# Side-chain replacements in a minibinder against YbeY

The target was the YbeY metalloendoribonuclease from Myxinidae: MGLVIRNAQVAVRIRRALLRQNVARLRALAGAQSARLAVLCSSSERMRALNRTYCGHDEVTDVLAFPNLQIEELGKLPELEYPEDCNLGDIFLGVEYIQDLGRNDNASQECSAEHLHNLLTITTLHGICHLLGYTHESEADWRQMFQKEKDILEDYGRLTGVFLSPLTAMKY

The starting design was an 83-residue helical minibinder: MIEKLIEVVKNPDSSLEEIIDLYYEVSNSPEVSEEPRFYDVLDTMDSAFVGIVSALRNGGDEEKAERHKKILISALEYLKAGQ

Predicted complex (target, then binder):
Amino acid sequence: MGLVIRNAQVAVRIRRALLRQNVARLRALAGAQSARLAVLCSSSERMRALNRTYCGHDEVTDVLAFPNLQIEELGKLPELEYPEDCNLGDIFLGVEYIQDLGRNDNASQECSAEHLHNLLTITTLHGICHLLGYTHESEADWRQMFQKEKDILEDYGRLTGVFLSPLTAMKY
Amino acid sequence: MIEKLIEVVKNPDSSLEEIIDLYYEVSNSPEVSEEPRFYDVLDTMDSAFVGIVSALRNGGDEEKAERHKKILISALEYLKAGQ
Repeated sequence: MGLVIRNAQVAVRIRRALLRQNVARLRALAGAQSARLAVLCSSSERMRALNRTYCGHDEVTDVLAFPNLQIEELGKLPELEYPEDCNLGDIFLGVEYIQDLGRNDNASQECSAEHLHNLLTITTLHGICHLLGYTHESEADWRQMFQKEKDILEDYGRLTGVFLSPLTAMKY
Repeated sequence: MIEKLIEVVKNPDSSLEEIIDLYYEVSNSPEVSEEPRFYDVLDTMDSAFVGIVSALRNGGDEEKAERHKKILISALEYLKAGQ
């Protein structure tokens, strides 16, 4: 169905089947099920290099999104002459950085597989929203993105029983 | 590429970097990573692979690495037979 999950790092154990299932739900809830999407689990070194090269920041980050579509209306796929050309883009996940965030949420400084994959879920959603044209450069932009993430996560919770908070609130 | 990865994992002279590079190529190939009947075995492979890398980088514990290599090879043989 045009969803690719790639694992290009060795430091963090990733449940690819679980991640694929969760991302497929997010893509569908975002109205983008017809668009191809790639999610790449990456090392901190790769994330730092990508961030430096493409964003001008020489630091590790949790997520980088590289859109392939020109979005004309926020949150909506464009109408394309050839549907096979509908490629939403690529999301790189800094899974070591994300795991470290999960350890900080725990008094034992361990991150359960369940908690890690919940963080991967909200982080991927943040990336999907970037690919759909959302930003957080102004307060108004931030509120639009936050509300979009919140709406999707409420629907996600109804489907799965797992109720999550938007990543954009955590980037405050 | 599955048979080559099995050969490289079995060979004691293979570098860890060669194992890693070839593993990424095999485990991310469409015929492995996008095939639903392989999703569970792929998770097993990834877990064993992380175990190999961890064992070898953390003091070169070859006994732990060998246990994980056996798991990985068994999973790779399963993939090869299923194609």

The site lay near the target's N-terminus, where a strand carrying R6 and N7 led through a loop containing V10, R13 and R15 into a helix bearing R16, A17 and R20. The binder approached this arginine-rich surface mainly with helices 2 and 4.

Every structure and binding outcome described here was computed, not measured. Each step made replacements in the binder and was compared with the baseline, the best design up to that point.

## Step 1: D46Y

D46Y weakened the modelled interaction. The aspartate, on helix 4, had formed a salt bridge with target R16, whereas the tyrosine variant could not be placed reliably. Losing the negative charge was a plausible cause.

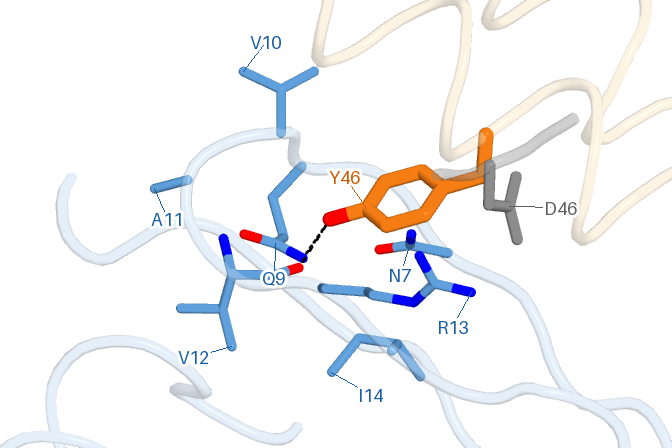
D46Y near target N7 and Q9 through I14, with the old side chain gray, the new one orange and target residues blue. These views use one predicted model apiece and draw its polar contacts as dashes; the discussion ignores those that don't recur across predictions.

## Step 2: Y24L

With Y24L, the modelled interaction became much stronger, and this design became the baseline. On helix 2, tyrosine had rested against target A8, Q9 and V10 and hydrogen-bonded to the Q9 backbone. Leucine kept only A8 and V10, but binder I20 now reached V10, while D46 and S47 gained hydrogen bonds to target N7 and R13. The smaller side chain may have let the helices settle better.

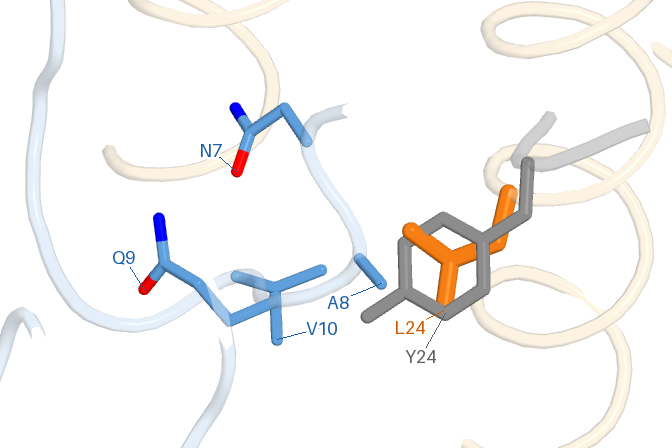
Y24L beside target N7, A8, Q9 and V10.

## Step 3: N28R, Y39K, S47T and F49R

This combination underperformed badly in silico and gave no trustworthy pose. In the baseline, N28 had hydrogen-bonded to target N7 and R16, Y39 to R20 and S47 to R13, while F49 lay against V10. Adding positive charges opposite arginines probably hurt, although no replacement could be singled out.

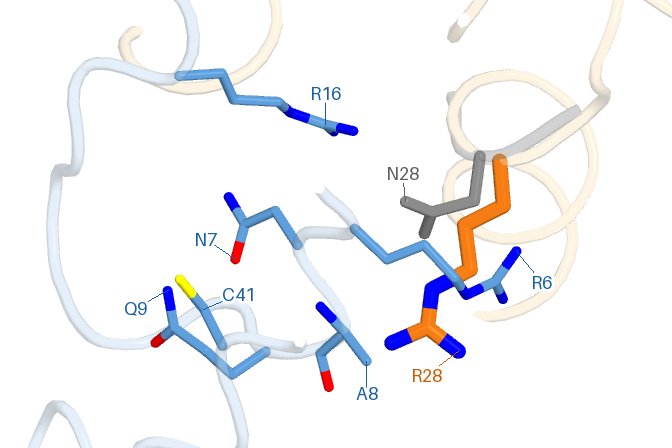
N28R, with the variant laid onto the earlier pose, near target R6, N7 and R16.

## Step 4: Y39L

Y39L made the modelled interaction much weaker. The helix 4 tyrosine had both leaned on target R20 and hydrogen-bonded to it, while leucine only grazed A17. Binder S33 also lost its backbone hydrogen bond to R20, and S47 loosened its hold on R13. In this setting, tyrosine seemed to help secure the R20 end of the site.

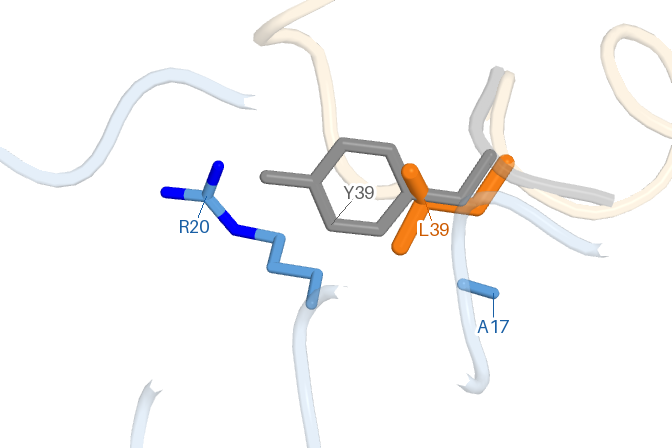
Y39L near target A17 and R20.

## Step 5: S33M, E35N, Y39L and V50F

Together, these replacements outperformed the baseline in silico, and all were carried forward. On helix 3, S33's backbone bond to target R20 gave way to methionine lying against V4 and R6. On helix 4, V50 had touched target V10, A11 and R13, and the larger phenylalanine covered V10, V12 and R13. L39 now rested on R20, while loop position 35 made no lasting contact before or after. Binder D43 gained a salt bridge with R15 but lost its bond to the R16 backbone.

New hydrophobic contact may have offset the loss of Y39, though credit could not be divided. A replacement that was costly alone was thus tolerated in company.

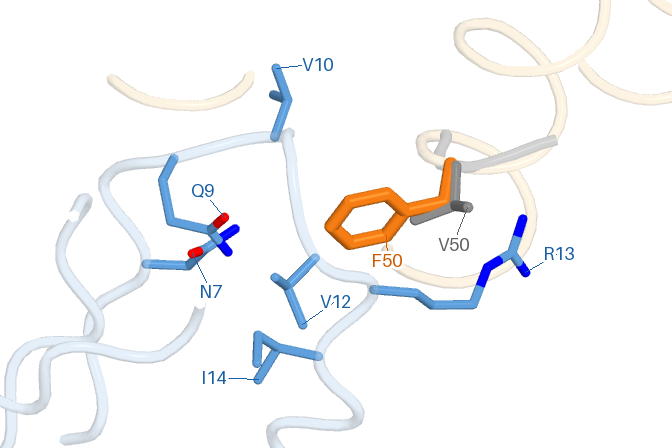
V50F, with the old binder laid onto the new pose, near target V10, V12 and R13.

## Step 6: L39R, L42M, D43E and S47A

These helix 4 replacements sharply weakened the modelled interaction. Where L39 had lain against target R20, arginine brought a like charge close, suggesting repulsion. The other contacts were preserved: M42 with R16 and A17, E43's salt bridge with R15, and A47's faint touch on R13. That did not establish that those replacements were harmless.

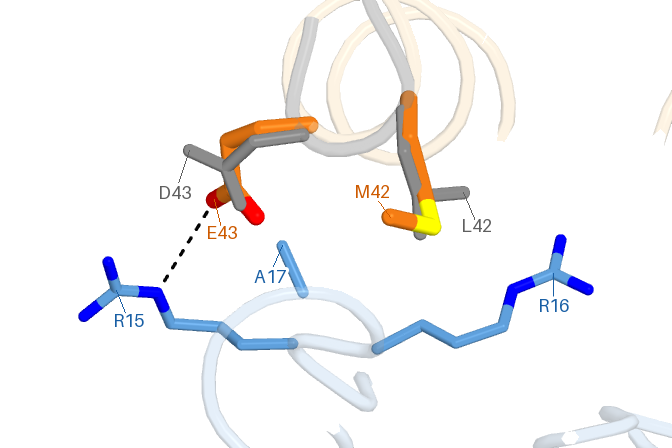
L42M and D43E beside target R15, R16 and A17.

## Step 7: S27K, L39F, D43E and F49A

The variant underperformed in silico and adopted a different pose. S27 had hydrogen-bonded to target R16, but K27 ended up near the similarly charged R25. F39 and E43 lost their predecessors' contacts with R20 and R15, and A49 merely brushed L159 where F49 had covered V10. Removing several anchors at once may have displaced the binder.

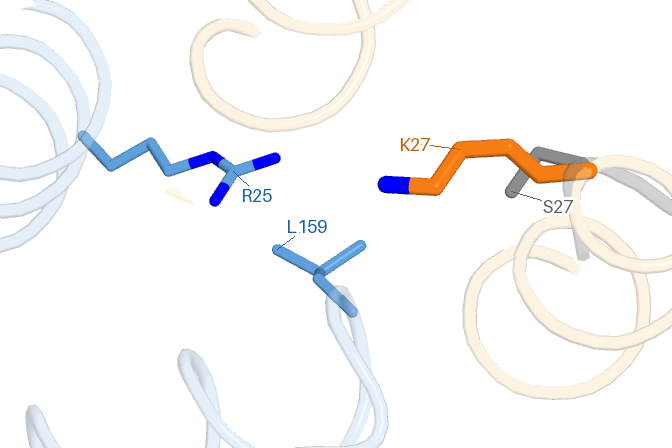
S27K, with the old binder laid onto the new pose, near target R25 and L159.

## Step 8: F50Y

The modelled interaction got weaker with F50Y. Tyrosine hydrogen-bonded to target N7 and the backbones of V12 and I14, and still touched R13, but gave up phenylalanine's nonpolar contact with V10 and V12. The new bonds apparently did not repay that loss and the cost of stripping water from a hydroxyl.

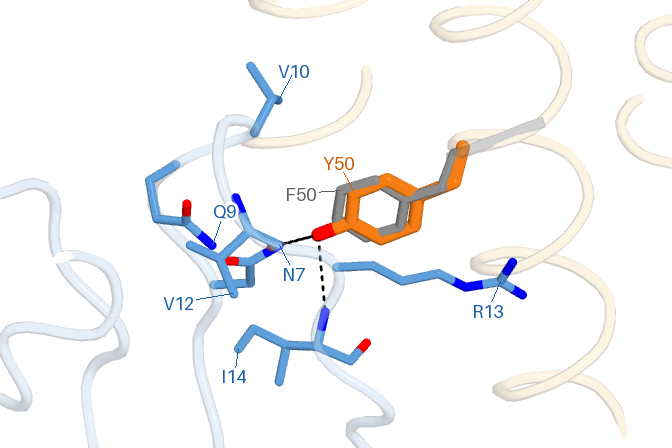
F50Y among target N7, V10, V12, R13 and I14.

## Step 9: I20D, N28I, L39N and D43E

This set fell far behind the baseline in silico, with no dependable pose. I20D put a charge where the binder had met hydrophobic V10, and N28I removed an amide that had bonded to target N7 and R16. L39's contact with R20 and D43's salt bridge with R15 were also at stake. Any of these could have contributed.

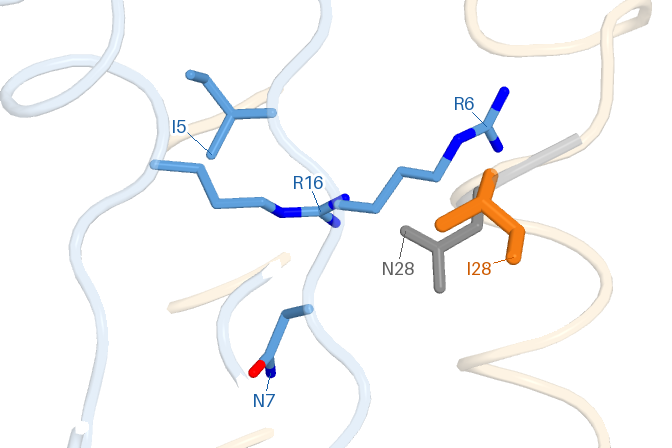
N28I, with the variant laid onto the earlier pose, near target I5, R6, N7 and R16.

## Step 10: L42M

On its own, L42M left the modelled interaction much weaker. Methionine lay against target R16 and A17 just as leucine had, so the contacts did not explain the drop. Leucine's branched shape may simply have fitted better.

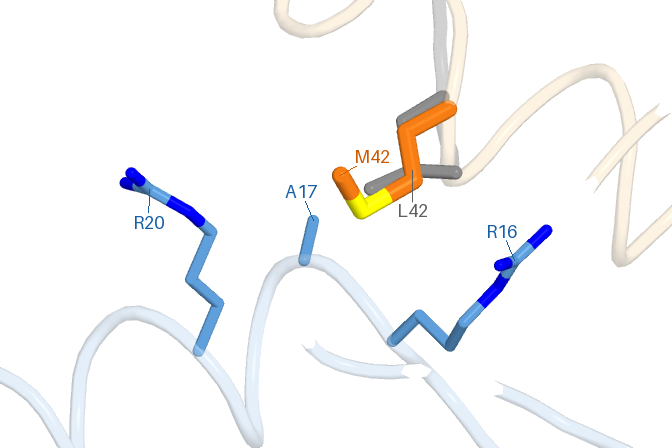
L42M beside target R16, A17 and R20.

## Step 11: D46Q

D46Q underperformed by a wide margin in silico. Glutamine still touched target R16 and hydrogen-bonded to the I14 backbone, but could not form the salt bridge. Binder D43 gained a bond to the A17 backbone, while I20 and L24 lost V10 and A8. As with tyrosine, a neutral side chain seemed a poor substitute for the charge.

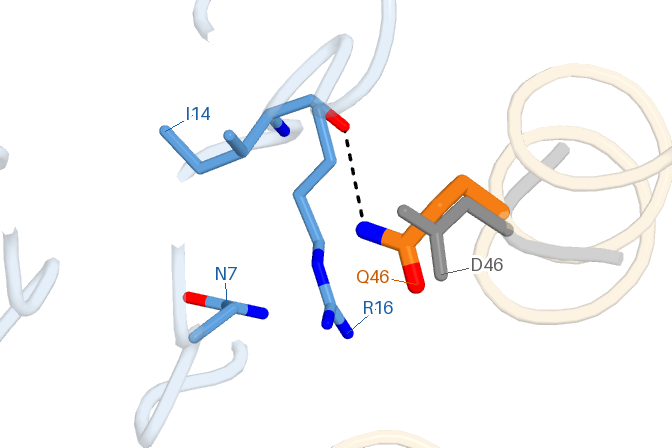
D46Q near target N7, I14 and R16.

## Step 12: S74D

S74D strengthened the modelled interaction and joined the baseline. Neither serine nor aspartate at this helix 5 position made a persistent target contact, so contacts offered no explanation. Long-range attraction to the positive site, or an effect on the binder's fold, was possible.

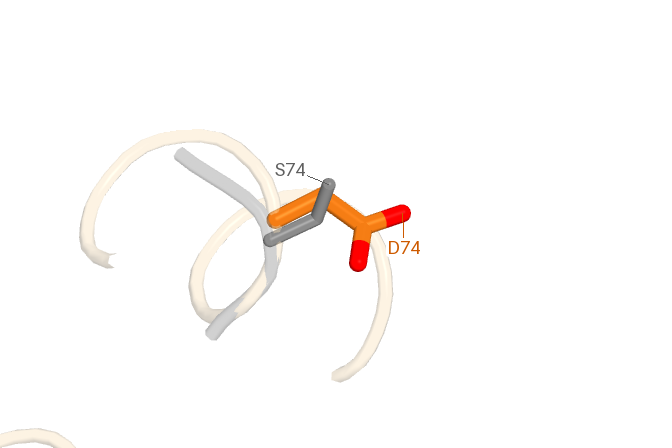
S74D, with no target residue close enough to be drawn.

## Step 13: F50R

A much weaker modelled interaction followed F50R. In the current baseline, phenylalanine had spanned target V10, V12, R13 and I14. Arginine stayed against R13 and bonded to the V10 backbone, while binder I20, L24 and D43 lost contact with V10, A8 and A17. Together with F50Y, this suggested a preference for a nonpolar side chain.

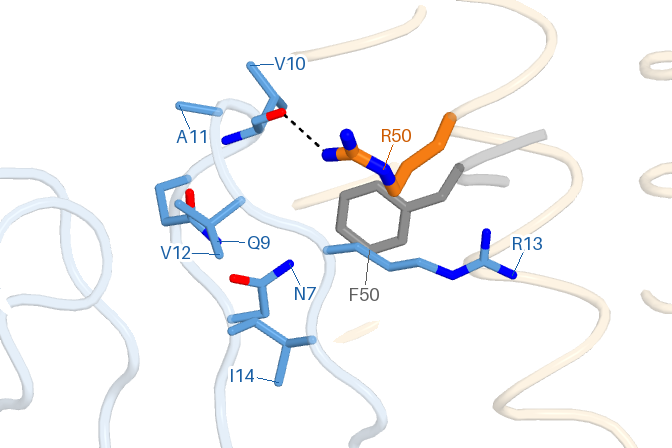
F50R among target V10, V12, R13 and I14.

## Step 14: L42E

L42E underperformed in silico. Glutamate retained leucine's contacts with target R16 and A17 and added a salt bridge with R20. However, binder S27 lost a hydrogen bond to R16, L39 left R20 and F50 left I14. Both this and L42M pointed to leucine's particular fit, for which a salt bridge apparently could not compensate.

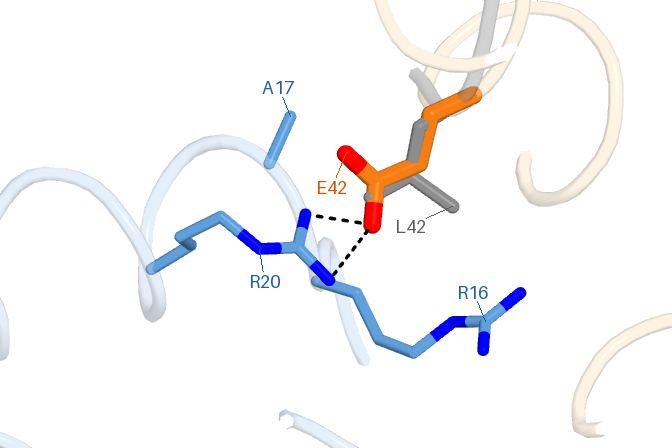
L42E beside target R16, A17 and R20.

## Step 15: L24Y

Restoring tyrosine with L24Y greatly weakened the modelled interaction. Leucine had by now touched only target A8, whereas tyrosine spread from N7 to V10 and hydrogen-bonded to N7 and the Q9 backbone. Meanwhile, binder S27 lost its backbone bond to R16 and F50 lost I14. As step 2 had suggested, the ring seemed to make its contacts at the expense of others.

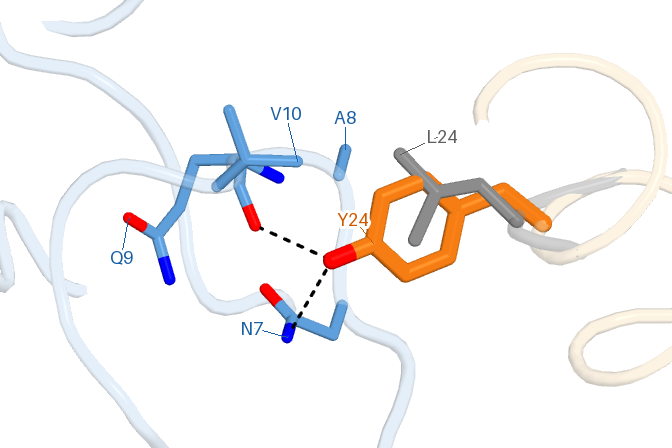
L24Y beside target N7, A8, Q9 and V10.

## Step 16: M33Q

In silico, M33Q markedly underperformed the baseline. Glutamine traded methionine's contact with target V4 and R6 for a hydrogen bond to the I5 backbone. Binder L24 gained N7, but S27's backbone bond to R16, D43's salt bridge with R15 and F50's contact with I14 disappeared. Hydrophobic cover of the strand probably helped hold the whole binder in position.

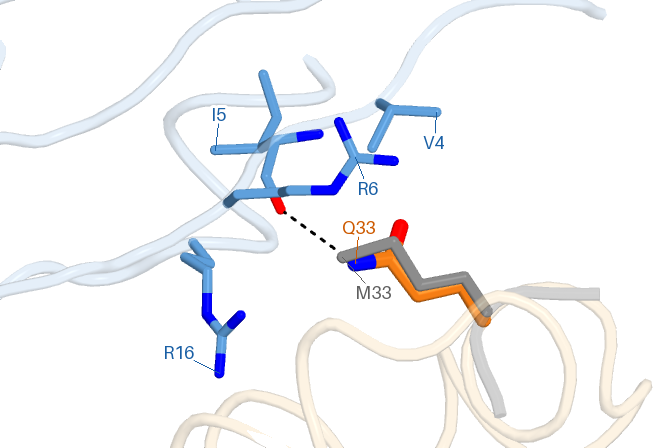
M33Q near target V4, I5, R6 and R16.

## Step 17: S27Q

The modelled interaction was far weaker with S27Q. Serine had bonded to target R16 through both backbone and side chain. Glutamine kept a side-chain bond and reached the N7 backbone, but neighboring N28 lost its bond to R16, and M33 lost V4. Despite gains elsewhere, from L24 to V10 and N28's backbone to R6, the longer side chain seemed to disturb the arrangement around R16.

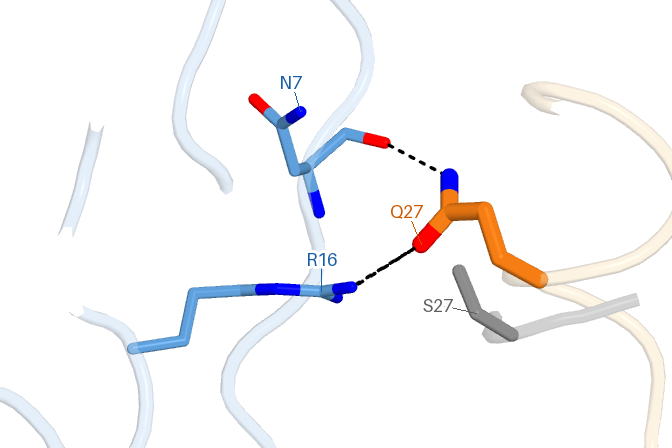
S27Q near target N7 and R16.

## The final design

The best design came from step 12 and carried Y24L, S33M, E35N, Y39L, V50F and S74D. It far outperformed the start in silico, with a confidently predicted interface.

Its sequence was: MIEKLIEVVKNPDSSLEEIIDLYLEVSNSPEVMENPRFLDVLDTMDSAFFGIVSALRNGGDEEKAERHKKILIDALEYLKAGQ

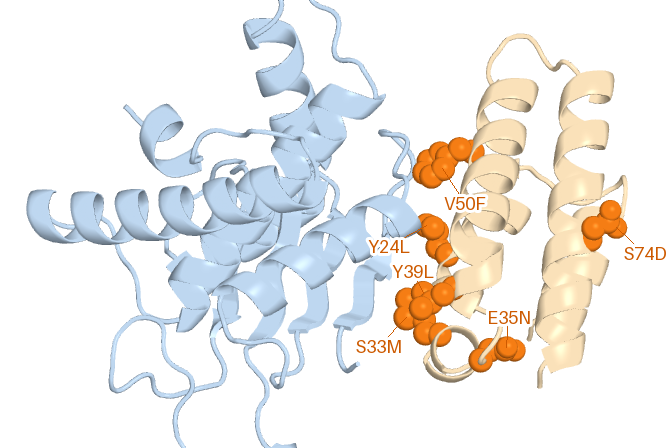
The final complex, with the target pale blue, the binder pale orange and side chains that differ from the start as orange spheres.

## What this target wanted from a binder

The predictions favored surrounding target R16 with a negative charge at binder position 46, small polar S27 and N28, and leucine at 42. Binder D43 paired with target R15, and S47's backbone bonded to R13.

They also favored nonpolar side chains on either side: F50 over the target's V10 to I14 loop, compact L24 against A8, and M33 against V4 and R6. Binder I20 and F49 covered V10, though neither was tested alone. Position 39 faced R20 and depended on context, with leucine tolerated only alongside other replacements. Away from the interface, aspartate was preferred to serine at 74.

The predictions argued against adding positive charge near the target's arginines, neutralizing D46, enlarging positions 24 or 27, and exchanging hydrophobic contact for extra hydrogen bonds or salt bridges.